Sequence changes in a nanobody against a URI-family nuclease from Bacilli

The target, a URI-family nuclease from Bacilli, poses a mixed chemical problem. Its site combines an exposed strand (G30 to T33), a greasy patch (I102, P104, Y121 and L123), an acidic residue (E21) and a loop whose backbone is open to hydrogen bonding (N99 to G101). A binder has to satisfy polar backbone and cover hydrophobic surface at once. The sequence studied may be one domain of a larger protein.

Target sequence: MKKTIQGEHTLYAVKGFLQEEKNIQIGKLGEFTFARGYYVYVGSAKRNIQARINRHIQVEKKKRWHLDYLRPYLHIEEVQTFLGEEGECQLFARLQEKNGGIIPAKGFGSSDCHCLSHLFYSLNESQL

The binder is a nanobody, numbered sequentially along its chain. In the starting model, its CDR1 and CDR2 covered the greasy patch and the loop, while its CDR3 ran beside the strand.

Starting binder sequence: EVQLVESGGGTVQPGGSLRLSCEVSGTTFSIWLMGWDRQAPGKQRELVATITSKGRTYYADSVKGRFAISRDKDKNTVYLEMNNLKPEDTAVYYCDVYLTPRRDSGTRRSWGQGTQVTVSS

In silico complex, binder last:
Amino acid sequence: MKKTIQGEHTLYAVKGFLQEEKNIQIGKLGEFTFARGYYVYVGSAKRNIQARINRHIQVEKKKRWHLDYLRPYLHIEEVQTFLGEEGECQLFARLQEKNGGIIPAKGFGSSDCHCLSHLFYSLNESQL
Amino acid sequence: EVQLVESGGGTVQPGGSLRLSCEVSGTTFSIWLMGWDRQAPGKQRELVATITSKGRTYYADSVKGRFAISRDKDKNTVYLEMNNLKPEDTAVYYCDVYLTPRRDSGTRRSWGQGTQVTVSS
């Protein structure tokens, strides 16, 4: 796992690989079929971004975020932090565009914002 | 109900070409992945090629450089152009899609019944 973490940052991206297709109930959001391939999740932590990232890396936990439902099946390959100025939605859009990402689950991690999702899929390994 | 109809299979000699088509119809939906799998007798189903809604493509190593996947956004149709066919390409080819029906937040996978491709001399 590659980690590029700066404690003063407030945005992060988690890149993982799903080795086989999975049908998963994501809390109240719905049931989704996740194709084999690469996934990037974008989030924010106003304080203690390291603790937030450590929690996302943990497999054994009570599920609180949409990512927690996907986590047991992901091989997390990279985590990188970013300056908070651009905001979650802009970071997501930038990474999505850079990688040709597509959205498998509307509303994933984005229930309180205007963007469609905070999770994208890529056929090929994504670059953060 | 979403329907997938494959066509274009058949028998060709080694070195020949075929073009497979798959038309996706039914209720209103959003497609985020379209592709082709294949299954030879006695073998496990394997991924052949995939294309995203943004046009990014993936190919299995065994077909890279010989096969080309494309889509027609207006018709919800995916194509697989297969060139320089080899006996090892003999299989049933299945069209598959990952989609979300209009009134659903959930993503589903659907696939067709398959079309036979036979490469023999």

The structures and all the effects on binding described here were computed, not measured by experiment. Each round altered the reference, the best design so far, and a variant replaced it only if predicted to bind more tightly.

Round 1 tested R109E, late in CDR3. The variant was predicted to bind much more weakly, and the reference stayed. Binder R109 had formed a salt bridge with target E21. Glutamate reverses the charge, so repulsion between two acids probably contributed; the model of the variant was too uncertain to show new contacts.

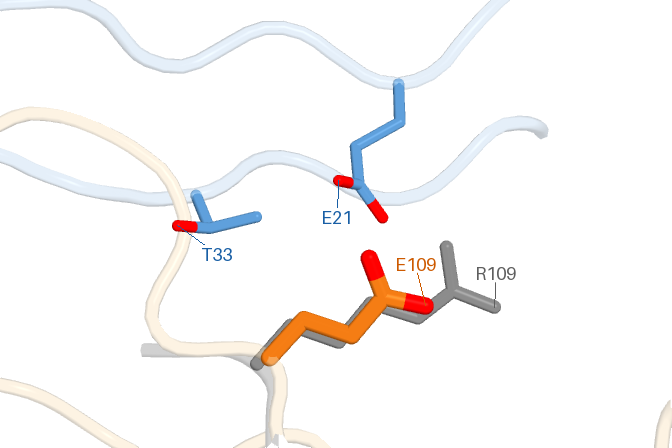
Close-up of R109E laid onto the earlier design's pose, with the old side chain gray, the new one orange and target residues E21 and T33 blue. These views use one predicted model apiece and draw its polar contacts as dashes; the text counts only contacts that most of the models share.

Round 2 made the CDR1 replacement W32G. Predicted binding was much weaker, so the reference was kept. W32 had lain against I102, P104 and Y121 of the target. Glycine has no side chain to cover that patch, a likely reason for the loss, although no reliable arrangement of the variant emerged.

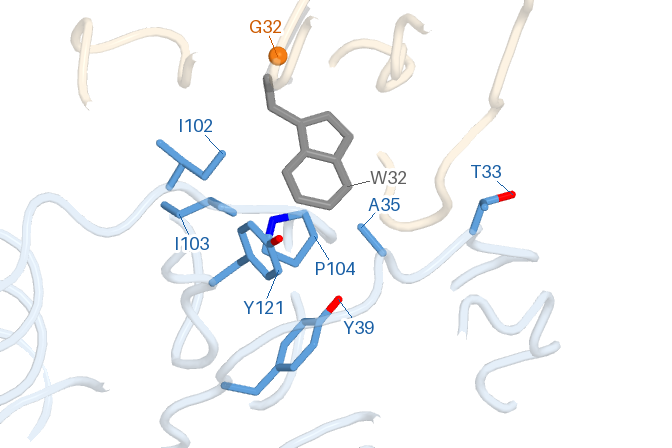
Close-up of W32G laid onto the earlier design's pose, with target residues T33, A35, Y39, I102, I103, P104 and Y121.

Round 3 combined S53Q/R56L/T107I, two changes in CDR2 and one in CDR3. Together they were predicted to bind much more weakly, leaving the reference unchanged. S53 had made only slight contact with I102, but the R56 side chain had hydrogen-bonded to the backbone of N99, and T107 had hydrogen-bonded to T33 and P104 while resting on F32. Leucine and isoleucine cannot replace side-chain hydrogen bonds, which may have mattered, but the round could not separate the three effects.

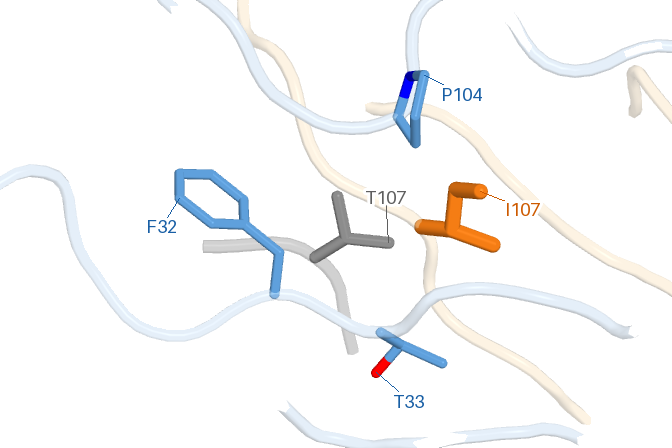
Close-up of T107I, with target residues F32, T33 and P104.

Round 4 brought S105F/G106A/R108Y, all in CDR3. The trio was predicted to bind far more weakly than the reference, which was retained. The S105 side chain had hydrogen-bonded to the backbone of L29, while G106 and R108 had only brushed the strand. Added bulk may have been hard to fit here, though no single replacement can be blamed and the new placement was unclear.

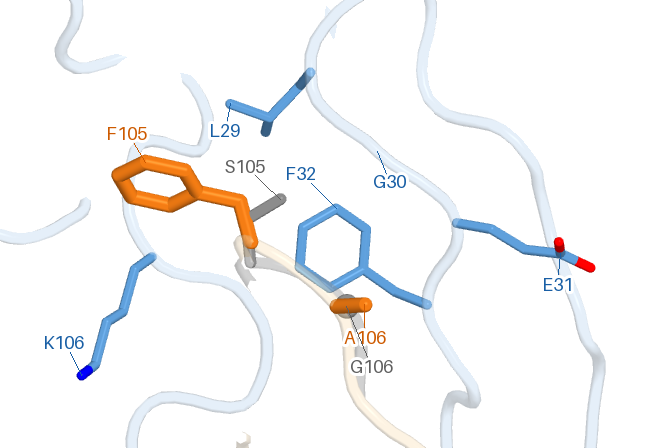
Close-up of S105F and G106A, with target residues L29, G30, E31, F32 and K106.

Round 5 made one CDR2 replacement, R56K. Even this like-charged swap was predicted to weaken binding greatly, and the reference stood. R56 had reached the backbone of N99 with a side-chain hydrogen bond and had rested against G100. Lysine keeps the positive charge but lacks arginine's broad, flat end group, so charge alone was probably not enough.

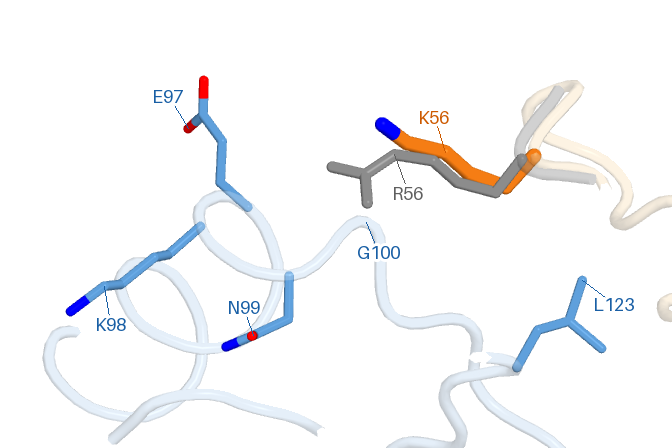
Close-up of R56K, with target residues E97, K98, N99, G100 and L123.

Round 6 joined T52V in CDR2 to S105M/G106V in CDR3. Much weaker binding was predicted, and the reference did not change. T52 had touched I102 and L123, S105 had held the backbone of L29, and G106 had lightly met E31 and F32. Three polar or minimal residues became greasy ones, a possible cause, but their separate contributions remained unknown.

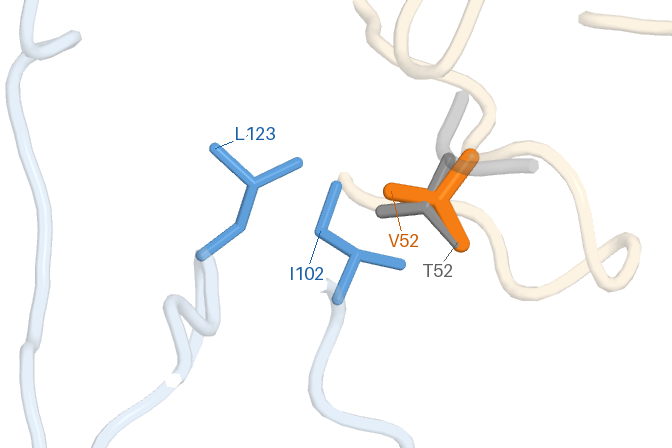
Close-up of T52V, with target residues I102 and L123.

Round 7 changed S105 alone, as S105D. The prediction was again much weaker binding, with no change of reference. The serine side chain had hydrogen-bonded to the backbone of L29. Aspartate is also small and polar but adds a negative charge, which may not have suited this spot; the contacts do not settle the matter.

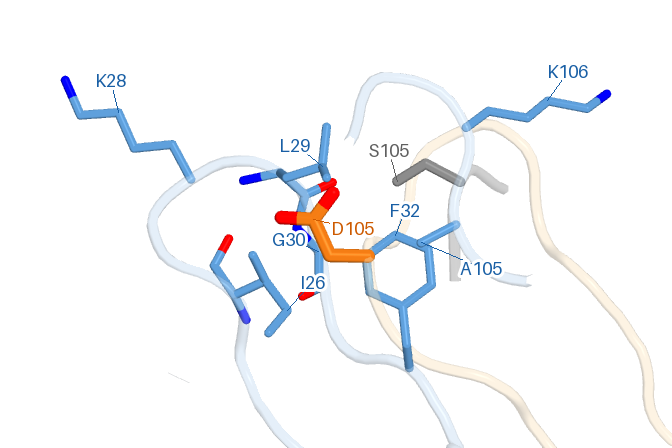
Close-up of S105D laid onto the earlier design's pose, with target residues I26, K28, L29, G30, F32, A105 and K106.

Round 8 trimmed a CDR3 side chain with T107A. This variant was predicted to bind more weakly, a plain loss rather than a drastic one, and the reference remained. T107 had paired backbone to backbone with T33, used its side chain to hydrogen-bond to the backbone of P104, and rested on F32. Alanine lacks the hydroxyl, which probably cost the side-chain bond.

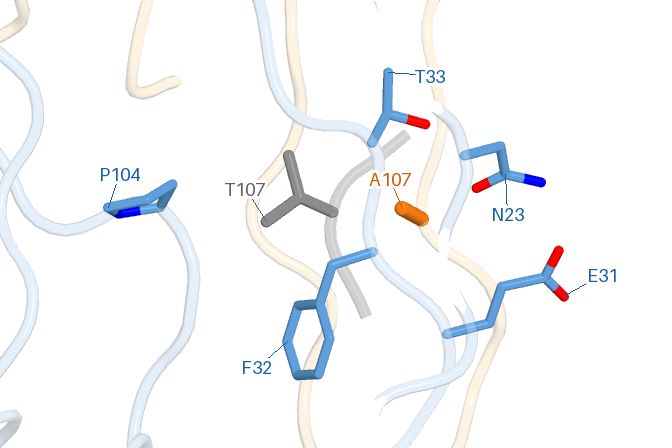
Close-up of T107A, with target residues N23, E31, F32, T33 and P104.

Round 9 combined W32M/S53M/G106Y, across all three CDRs. The set was predicted to bind much more weakly, so the reference held. W32 had covered I102, P104 and Y121, whereas S53 and G106 had made only marginal contacts. Methionine is greasy but lacks tryptophan's broad aromatic face, one possible factor among three changes that were not tested apart.

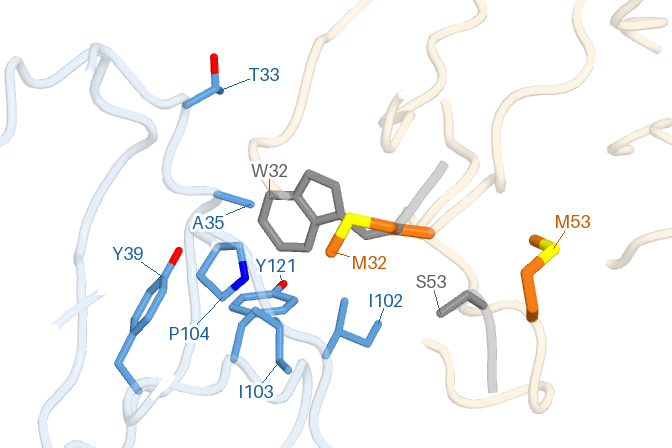
Close-up of W32M and S53M, with target residues T33, A35, Y39, I102, I103, P104 and Y121.

Round 10 returned to the end of CDR3 with R109K. Predicted binding was about the same, and the reference kept its arginine. K109 rested on E21 and formed a salt bridge with it, just as R109 had. The shared positive charge probably explains the tolerance.

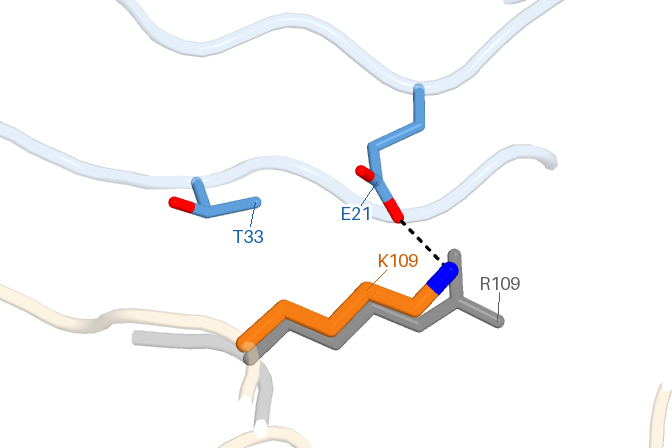
Close-up of R109K, with target residues E21 and T33.

Round 11 introduced T52D in CDR2. It was predicted to bind more tightly and became the new reference. D52 still touched I102 and L123, as T52 had. The gains appeared elsewhere: the backbone of T57 hydrogen-bonded to N124, the Y58 side chain to R36, and the T107 side chain to the backbone of T33. A slight resettling of the binder could account for this, but D52's own contacts do not explain the improvement.

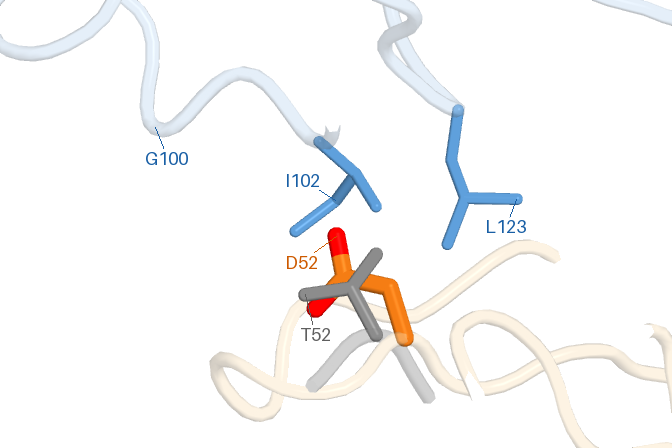
Close-up of T52D, with target residues G100, I102 and L123.

Round 12 applied I51M/Y98W/T107I to the D52 reference. Binding was predicted to be weaker, and D52 alone was carried on. M51 kept a faint contact with L123. W98 still covered E21, T33 and A35 and added F34, but lost the hydrogen bond from Y98 to E21. I107 touched P104 but lost T107's hydrogen bonds to the strand and its contact with F32. Lost polar bonding probably outweighed the added greasy surface, though the shares of the three changes are unknown.

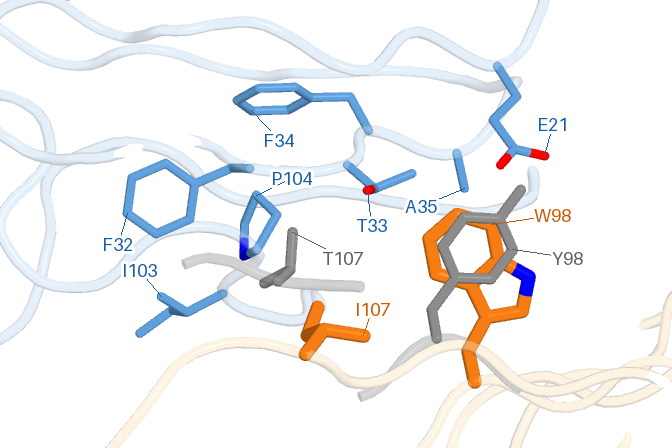
Close-up of Y98W and T107I, with target residues E21, F32, T33, F34, A35, I103 and P104.

Round 13 tried S105G in CDR3. The variant was predicted to bind about as well as the reference, which stayed in place. G105 gave up the side-chain hydrogen bond to the backbone of L29 and only grazed F32, while the backbone of T107 gained a hydrogen bond to T33. That exchange may have balanced out.

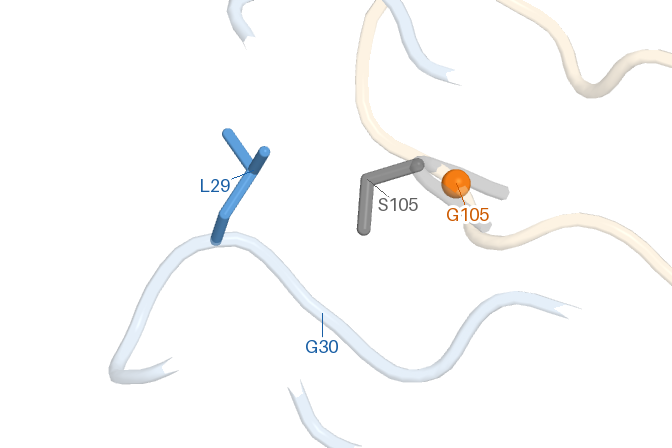
Close-up of S105G, with target residues L29 and G30.

Round 14 placed a side chain on the neighboring glycine, G106N. No real change in binding was predicted, and the reference was retained. G106 had only skimmed E31 and F32; N106 rested on E31 and its side chain hydrogen-bonded to the backbone there. The polar amide evidently suited the strand, yet the extra contact brought no predicted gain by itself.

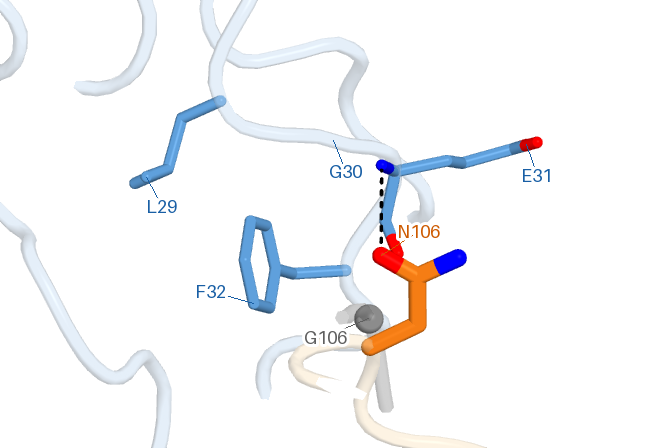
Close-up of G106N, with target residues L29, G30, E31 and F32.

Round 15 combined K54H/R56Y in CDR2 with Y98F in CDR3. Much weaker binding was predicted, and the reference stood. The K54 side chain had hydrogen-bonded to the backbone of G101, that of R56 to the backbone of N99, and that of Y98 to E21. Phenylalanine lacks tyrosine's hydroxyl, and the other two changes altered long, charged side chains, so lost polar contacts are a reasonable suspicion, with no way to rank them.

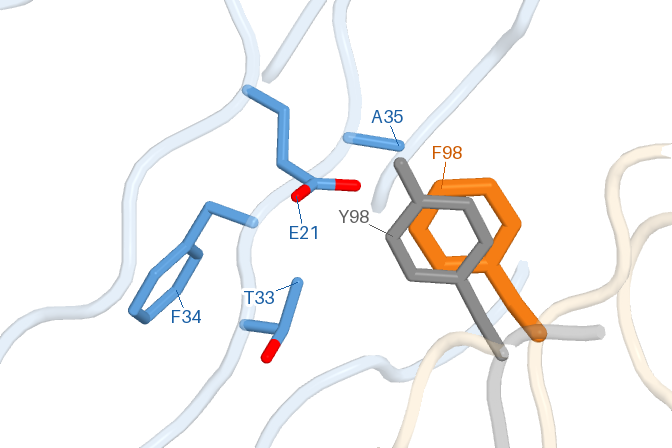
Close-up of Y98F, with target residues E21, T33, F34 and A35.

Round 16 united P101L/S105G/G106N in CDR3. The variant was predicted to bind far more tightly and became the reference. N106 again hydrogen-bonded through its side chain to the backbone of E31, G105 grazed F32, and the backbone of T107 bonded to T33. Since S105G and G106N had each changed little alone, the gain must come from P101L or from the combination. Neither P101 nor L101 held a steady target contact, so the contacts do not reveal which.

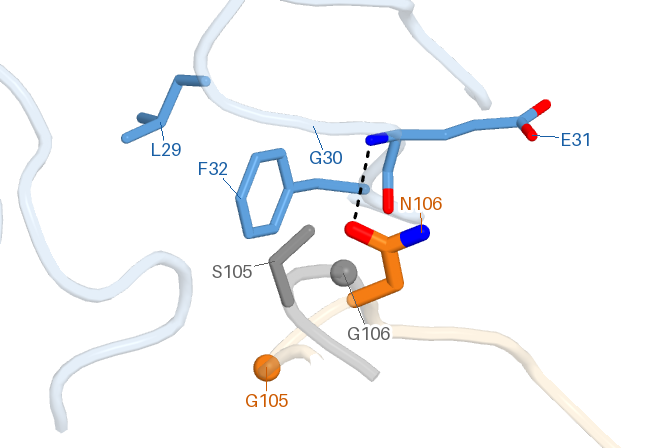
Close-up of G106N and S105G, with target residues L29, G30, E31 and F32.

This last variant was the best overall, carrying T52D/P101L/S105G/G106N. It was predicted to bind far more tightly than the starting design, though its modelled interface warrants only moderate confidence.

Final binder sequence: EVQLVESGGGTVQPGGSLRLSCEVSGTTFSIWLMGWDRQAPGKQRELVATIDSKGRTYYADSVKGRFAISRDKDKNTVYLEMNNLKPEDTAVYYCDVYLTLRRDGNTRRSWGQGTQVTVSS

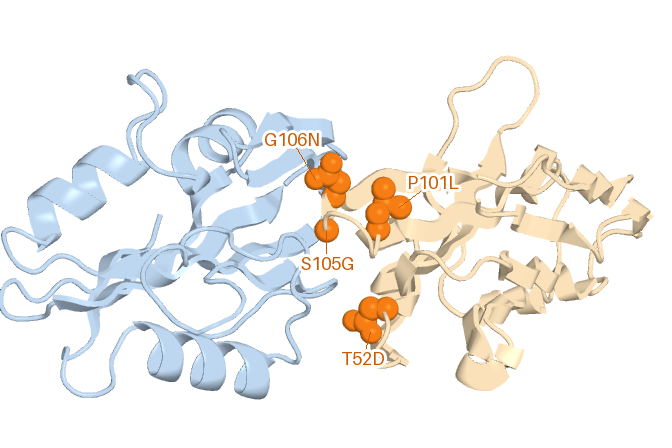
The whole final complex, with the target pale blue, the binder pale orange and the side chains that differ from the start shown as orange spheres.

For this target, the predictions favor a binder that pairs greasy cover with well-placed polar groups. Position 32 calls for a large aromatic side chain over I102, P104 and Y121: glycine failed alone, and methionine failed in company. Position 56 favors arginine specifically, since even lysine was poorly tolerated beside N99. Position 109 needs a positive charge facing E21; arginine and lysine served equally, and glutamate should be avoided. Threonine is favored at 107, where alanine was worse and isoleucine appeared only in losing combinations. At 105, serine or glycine was acceptable but aspartate was not. At 106, glycine and asparagine were both tolerated, while alanine, valine and tyrosine were seen only in combinations that failed. Aspartate at 52 helped, for reasons the contacts leave open. Tyrosine at 98 and lysine at 54 make useful polar contacts, but their replacements were never tested alone. Leucine at 101 is worth keeping with G105 and N106, as its separate value is unknown.